The target is amino-acid N-acetyltransferase from Methanohalophilus: MHLTQDITICQAAPDDRATIDSLLSTYFLDGEDLDTGDFLLARVDDKIVGTVAFVRDNIEELHSVAVHPSFRKKGIGALLVSSALDLSLSSAVYARTTATSFFRKSGFIEVILPSREELWDDCAYCEYLENCSQHVMVWRRE

The starting binder is a nanobody: QVQLQESGGGLVQAGGSLRLSCAASGSVSNIRTMGWYRQAPGKQREFVAISTARVLIYAGSVKGRFTISRDNAKNTVYLQMNSLEPEDTAVYYCNVAQGSSHYWGQGTQVTVSA

Backbone model:
């Protein structure tokens, strides 16, 4: 009994950018450096109700999970994350986040990296590197 | 050891339809996902559609035109491609995930003429 007709997942198309930006702004998130094609979208009755950015570069990383306020607590954020993990071609997916409890419920584990600036260029030039509030979390396929 | 055999590619005029299939054989227990990617000349391989245990996920460019389906008894995934456009011209690859391993087919050429 799978009810996928109520929630559908798809990769964003260029025309979706304005709606993505509106969702991100609800959470005071900025997707300016993220390619539109890196977003997955959740839709209910053709309305975009959630998004996650899934960057598939040298390191696969989740960013910017945002769910429309009227559609929260329906498992949409978790579905977006699990859908991104199903698209992953690697054995590990990372997140840099302050929302550790959400990602822990999705199977991510917090890790301490000795030199995160060697993995991410934005950390290498960040003035807050030694006092950063974001946690590094990883999901590993067994 | 999972082996994949794609079929169904070919030449079709714009607006036409094709149905791809991909049969998995060998050690096929516990296949997690089955899906389709494509690669046009000079471009990176891109996601088209994937069937997971919970949902079907489509690339934005093919939503509404392509339909993925899966026959678990035959370990076979299908891609019904309708309303084909010249931009859909590519080699289409089957992908199967089993645990953390990904298996790829040899590819089948789809060519859509104007």
């Amino acid at each position: 009994m799978h009810l996928t007709q109520d929630i559908t997942i798809c990769q964003a198309a260029p025309d979706d950018r304005a709606t993505i930006d509106s969702l991100l702004s609800t959470y005071f998130l900025d997707g300016e450096d993220l390619d539109t094609g890196d977003f997955l979208l959740a839709r209910v009755d053709d309305k975009i109700v959630g998004t996650v950015a899934f960057v598939r570069d040298n390191i696969e990383e989740l960013h910017s999970v945002a769910v429309h306020p009227s559609f929260r607590k329906k498992g949409i954020g978790a579905l977006l994350v699990s859908s991104a993990l199903d698209l992953s071609l690697s054995s590990a997916v990372y997140a840099r986040t302050t929302a550790t409890s959400f990602f822990r419920k999705s199977g991510f584990i917090e890790v301490i990296l000795p030199s995160r600036e060697e993995l991410w260029d934005d950390c290498a030039y960040c003035e807050y590197l030694e006092n950063c509030s974001q946690h590094v979390m990883v999901w590993r396929r067994e | 050891q999972v082996q994949l055999q794609e079929s169904g590619g070919g030449l079709v005029q714009a607006g036409g339809s094709l149905r791809l299939s991909c049969a998995a054989s060998g050690s096929v227990s516990n296949i997690r996902t089955m899906g389709w990617y494509r690669q046009a000349p000079g471009k990176q391989r891109e996601f088209v559609a994937i069937s997971t245990a919970r949902v079907l996920i489509y690339a934005g460019s093919v939503k509404g035109r392509f339909t993925i389906s899966r026959d678990n008894a035959k370990n076979t995934v299908y891609l019904q491609m309708n309303s084909l456009e010249p931009e859909d011209t590519a080699v289409y690859y089957c992908n199967v995930a089993q645990g953390s391993s990904h298996y790829w087919g040899q590819g089948t050429q789809v060519t859509v003429s104007a």

The site combines a helix bearing the target's S83, D86 and L87, a strand running through I9, C10 and Q11, and loop residues S88, L89 and R141. At the start, the nanobody's CDR2 lies against the helix and strand, while CDR1 and CDR3 reach the loops. Residues are numbered sequentially along each chain, not by an antibody scheme. Every structure and outcome here is a prediction, and no binding has been measured. Each design is compared with its parent, the best design so far.

The first design changes A to G at position 53 and H to M at position 102, and predicted binding is weaker. In CDR3, H102 hydrogen-bonds to the backbone of the target's S88 and rests against L89. Methionine keeps only the packing, and the binder's G60 also loses its backbone pairing with the target's Q11. Position 53 has no steady contact either way, so the missing polar bonds are a plausible cause.

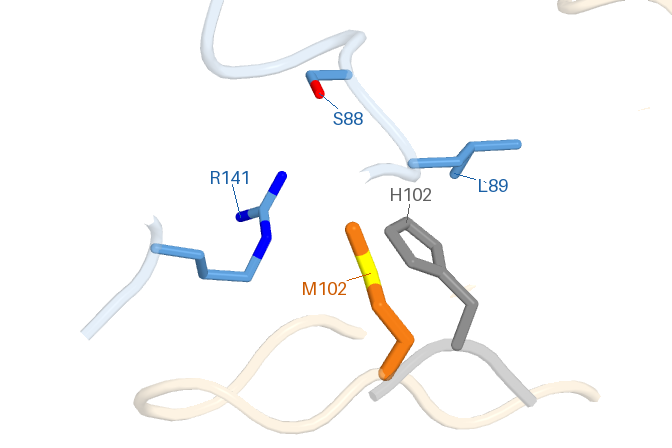
H to M at position 102 near the target's S88, L89 and R141, with the old side chain gray, the new one orange and target residues blue. Here and below, any dashes link polar atoms that lie close in one sampled model; the text follows the consensus of the predictions, so the two can differ.

With A to G at position 97 and H to N at position 102, predicted binding is stronger. The small amide of N102 hydrogen-bonds to the backbone of the target's L89 while still packing against it. In CDR2, T52 and R54 gain hydrogen bonds to the target's D86 and S82. Position 97 makes no steady contact, though glycine could change how CDR3 settles. Both edits are carried forward.

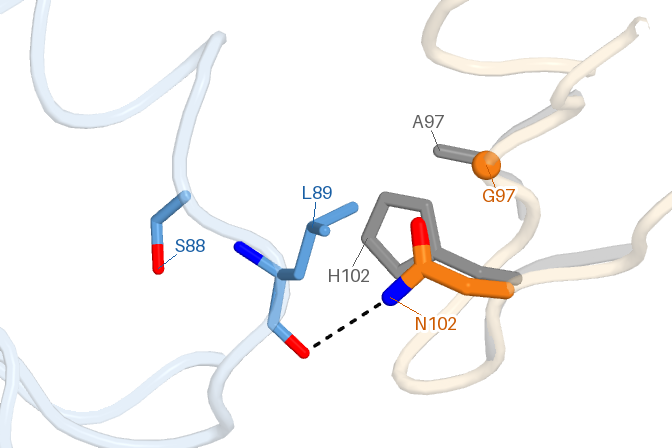
H to N at position 102 and A to G at position 97, with the target's S88 and L89.

Changing L to A at position 56 and N to H at position 102 leaves predicted binding about the same, so the parent stays. Histidine returns to the backbone of the target's S88, and the binder's T52 loses its bond to D86. Position 56 only grazes the target's I9 in either form. Either polar residue seems workable at 102, which cautions against crediting asparagine alone for the previous gain.

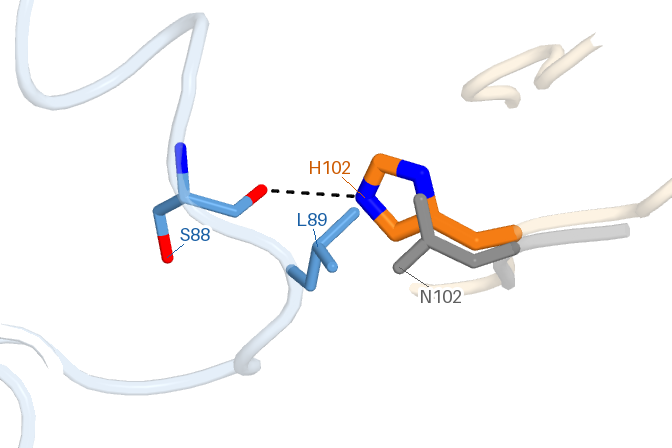
N to H at position 102, with the target's S88 and L89.

Next come R to W at position 32 and N to L at position 102, and predicted binding is much weaker. In CDR1, R32 lies against the target's R141 despite their like charges. Tryptophan removes that pairing and touches both D86 and R141. Leucine still packs against the target's L89 but cannot hydrogen-bond to its backbone, and the binder's T52 loses its bond to D86. Added hydrophobic surface apparently does not replace these polar interactions.

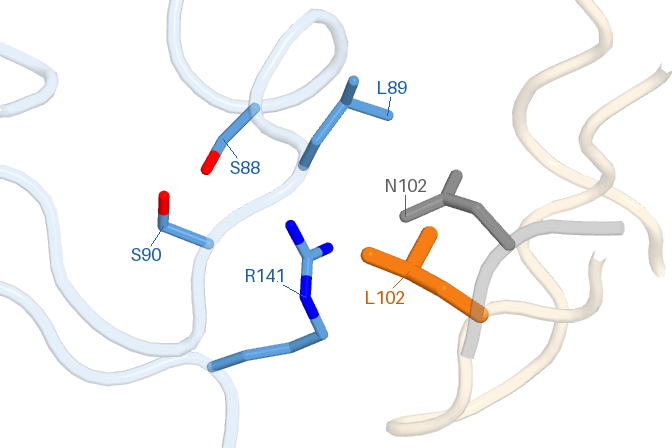
N to L at position 102, with the target's S88, L89, S90 and R141.

I to W at position 50 and Y to Q at position 58 make predicted binding far weaker. In the parent, I50 sits against the target's L87, and Y58 pairs backbone to backbone with Q11. The variant has no reliable pose, so its contacts cannot be read. Tryptophan may be too bulky beside L87, but the glutamine could also contribute.

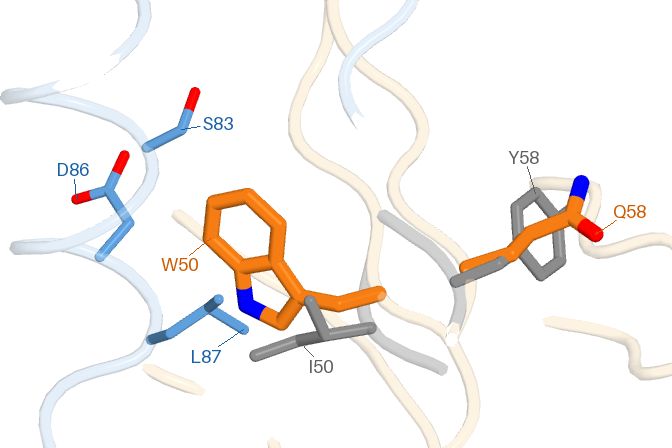
I to W at position 50 and Y to Q at position 58, with the target's S83, D86 and L87.

The design with I to F at position 50 and T to N at position 52 is also predicted to bind much more weakly. F50 still meets the target's L87, and N52 keeps the hydrogen bond to D86. The binder's R54 loses its bond to the target's S82, yet new contacts appear with I9, Q11 and R141. The contacts do not explain so large a drop, although an aromatic ring at 50 again accompanies a poor result.

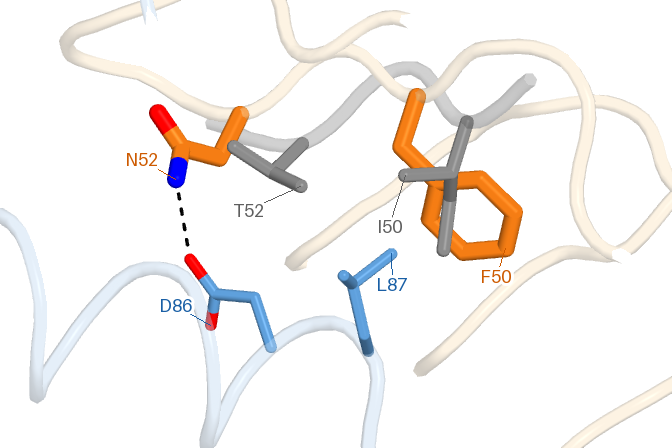
I to F at position 50 and T to N at position 52, with the target's D86 and L87.

After R to F at position 32 and G to P at position 99, predicted binding falls sharply. Both original residues lie by the target's R141, G99 only just touching it, and the variant finds no dependable placement. Phenylalanine removes arginine's hydrogen-bonding groups, while proline restricts a flexible point in CDR3. Either could be responsible.

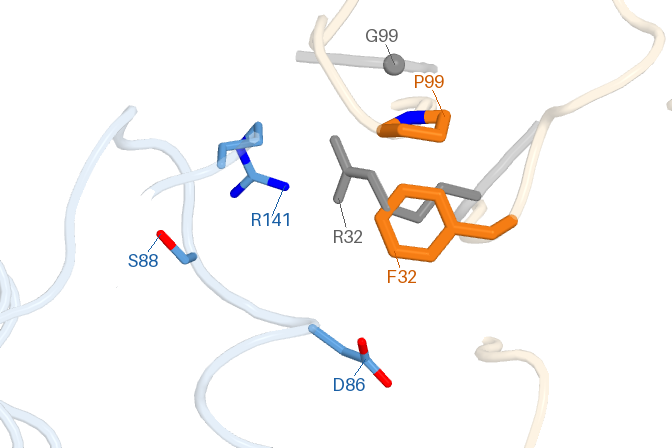
R to F at position 32 and G to P at position 99, with the target's D86, S88 and R141.

Three edits together, R to K at position 32, L to Q at position 56 and I to M at position 57, give weaker predicted binding. The pose shifts, and K32 forms a salt bridge with the target's D86. M57 keeps L87 but trades the target's I9 and S83 for Q11 and D38, while Q56 only brushes Q11. The binder's T52 and R54 lose their hydrogen bonds to the helix, which may outweigh the new salt bridge.

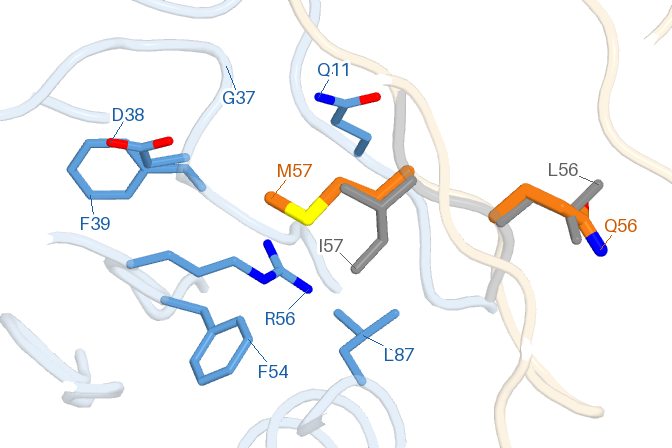
I to M at position 57 and L to Q at position 56, with the old binder laid onto the new pose and the target's Q11, D38, R56 and L87 among the residues drawn.

R to S at position 32, T to I at position 33 and N to G at position 95 leave predicted binding far weaker. No trustworthy pose emerges. In the parent, T33 and N95 only skim the target's D86 and L89. Losing the long arginine is one possible cause, but the other edits could disturb the loops.

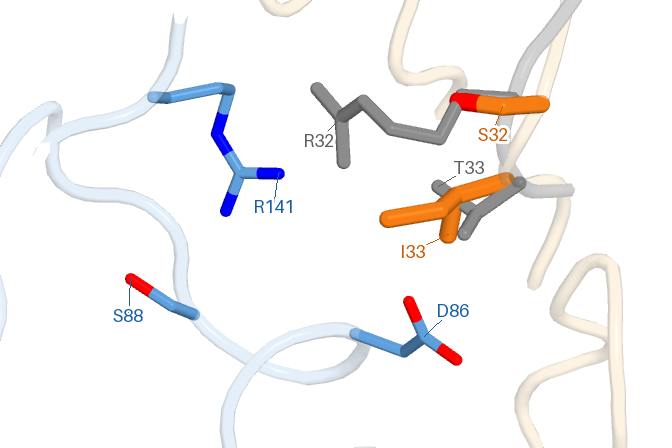
R to S at position 32 and T to I at position 33, with the variant laid onto the parent's pose beside the target's D86, S88 and R141.

For A to F at position 59 and S to R at position 100, predicted binding is weaker. Both positions go from a glancing touch to a fuller contact: F59 packs against the target's Q11, and R100 hydrogen-bonds to the backbone of R141. The binder's Y58 also gains a backbone bond to the target's I9. These gains do not explain the result, though extra positive charge beside R141 may carry a cost.

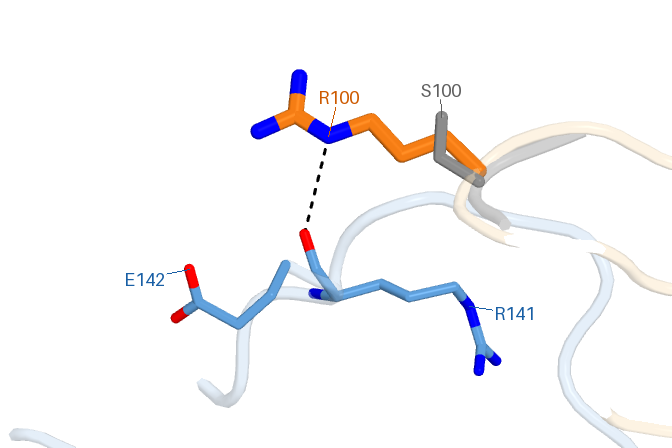
S to R at position 100, with the target's R141 and E142.

L to T at position 56 and Y to S at position 58 yield stronger predicted binding. T56 only grazes the target's Q11, and S58 retains a backbone hydrogen bond to it. The pose shifts, however, and the binder's R32 now packs against D86 and hydrogen-bonds to the backbones of D86 and S88. That may more than repay the loss of the binder's F47 and I50 contacts with L87 and its T52 bond to D86. This design becomes the parent.

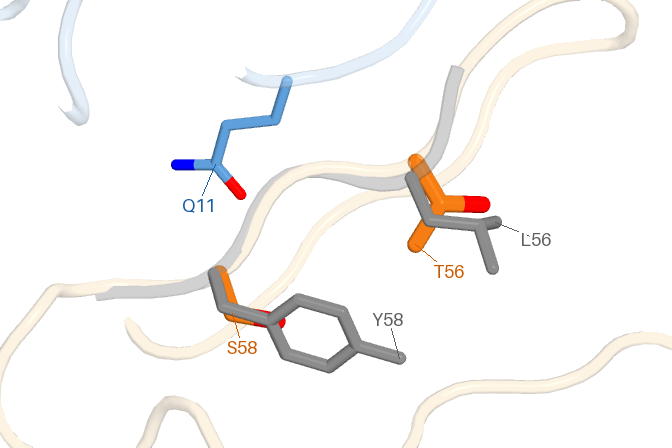
Y to S at position 58 and L to T at position 56 near the target's Q11, with the old binder laid onto the new pose.

With T to Y at position 56, I to F at position 57 and N to L at position 102, predicted binding is much weaker. The parent's I57 fits against the target's Q11 and L87, and N102 holds the backbone of L89. The variant's pose is too uncertain to interpret. Two adjacent rings may crowd CDR2, and leucine again removes the hydrogen-bonding side chain at 102.

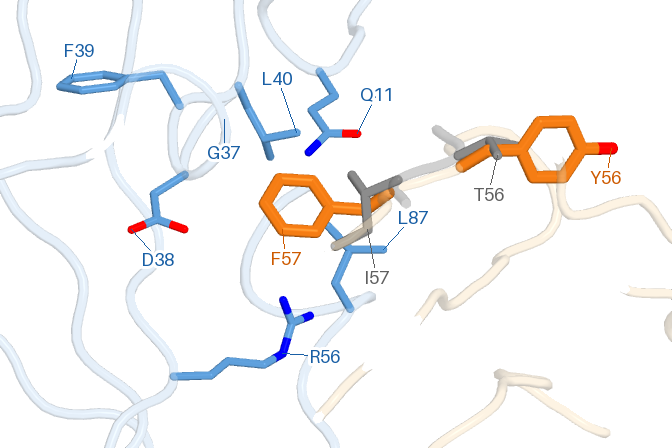
I to F at position 57 and T to Y at position 56, with target residues including Q11, L40, R56 and L87.

Changing R to N at position 32 and V to S at position 55 greatly weakens predicted binding. R32 had bonded to the backbone at the end of the target's helix, and V55 had nestled against I9, C10 and L87. Neither replacement makes a steady contact, and the pose shifts. Asparagine is probably too short, and serine too small and polar for that hydrophobic patch.

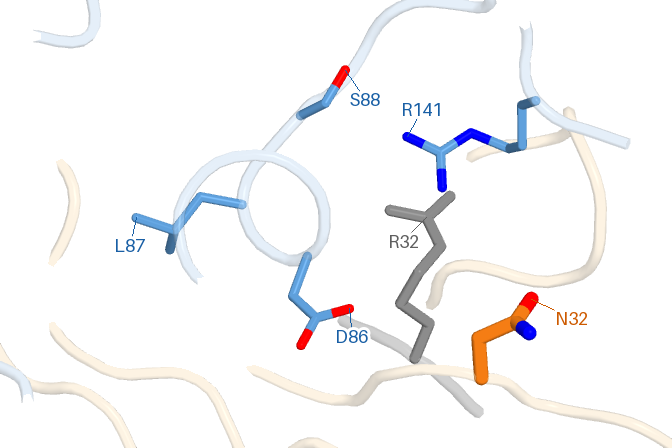
R to N at position 32, with the target's D86, L87, S88 and R141.

V to I at position 28, S to D at position 29 and S to Y at position 58 strengthen predicted binding. Positions 28 and 29 have no steady target contact before or after, so any effect is probably indirect. Y58 keeps the backbone bond to the target's Q11, and the binder's I50 regains L87. The credit cannot be divided, and all three edits are kept. Tyrosine's return suggests that serine was not essential to the earlier gain.

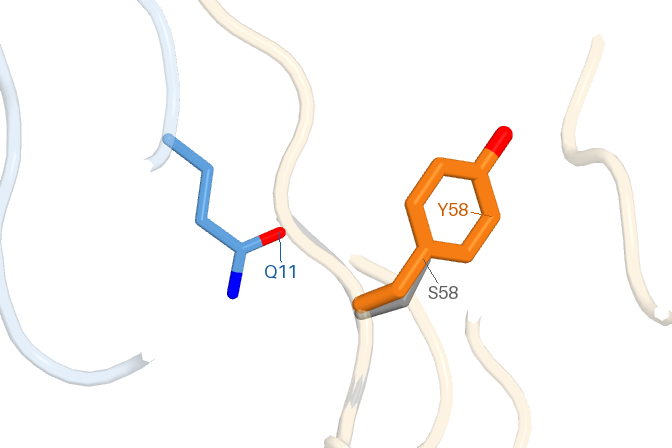
S to Y at position 58, with the target's Q11.

R to Q at position 32 and G to Q at position 99 produce far weaker predicted binding. Neither glutamine holds a steady contact. The binder's R32 bonds to the target's D86 and S88 vanish, as does its N102 bond to L89. Glutamine can donate hydrogen bonds, but seemingly lacks the reach or charge that suits position 32.

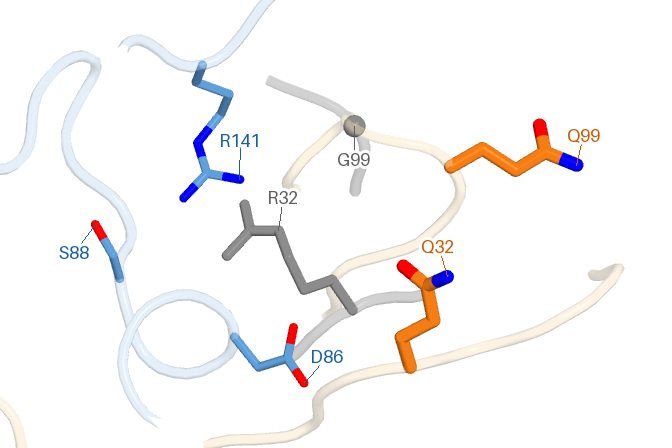
R to Q at position 32 and G to Q at position 99, with the target's D86, S88 and R141.

The best design carries I28, D29, T56, G97 and N102, and is predicted to bind far more strongly than the start, with a confidently modelled interface: QVQLQESGGGLVQAGGSLRLSCAASGSIDNIRTMGWYRQAPGKQREFVAISTARVTIYAGSVKGRFTISRDNAKNTVYLQMNSLEPEDTAVYYCNVGQGSSNYWGQGTQVTVSA

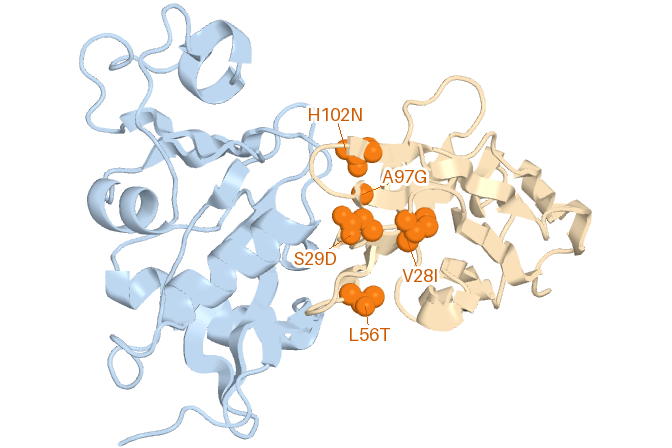
The final complex, with the target pale blue, the binder pale orange and side chains that differ from the start as orange spheres.

Against this target, the predictions favor a hydrophobic center bordered by hydrogen bonds. The binder's I50, V55 and I57 cover the target's L87 with branched aliphatic side chains, with T52 alongside. Its R54 bonds to S82 and forms a salt bridge with D86, and its Y58 holds Q11 through a backbone bond that serine can also make. From the framework, Y37 and W104 flank the target's L89, while Y37 and K63 bond to its R56 and A12.

The predictions also favor arginine at binder position 32, reaching the backbones of D86 and S88 despite the nearby R141, and asparagine or histidine at 102, bonding to the backbone of L89 or S88. They disfavor replacing R32, aromatic rings at 50 or 57, serine at 55, hydrophobic residues at 102, and proline or glutamine in place of G99. Because edits always come in groups, these preferences are inferences, firmest at 32 and 102, where the pattern recurs most often.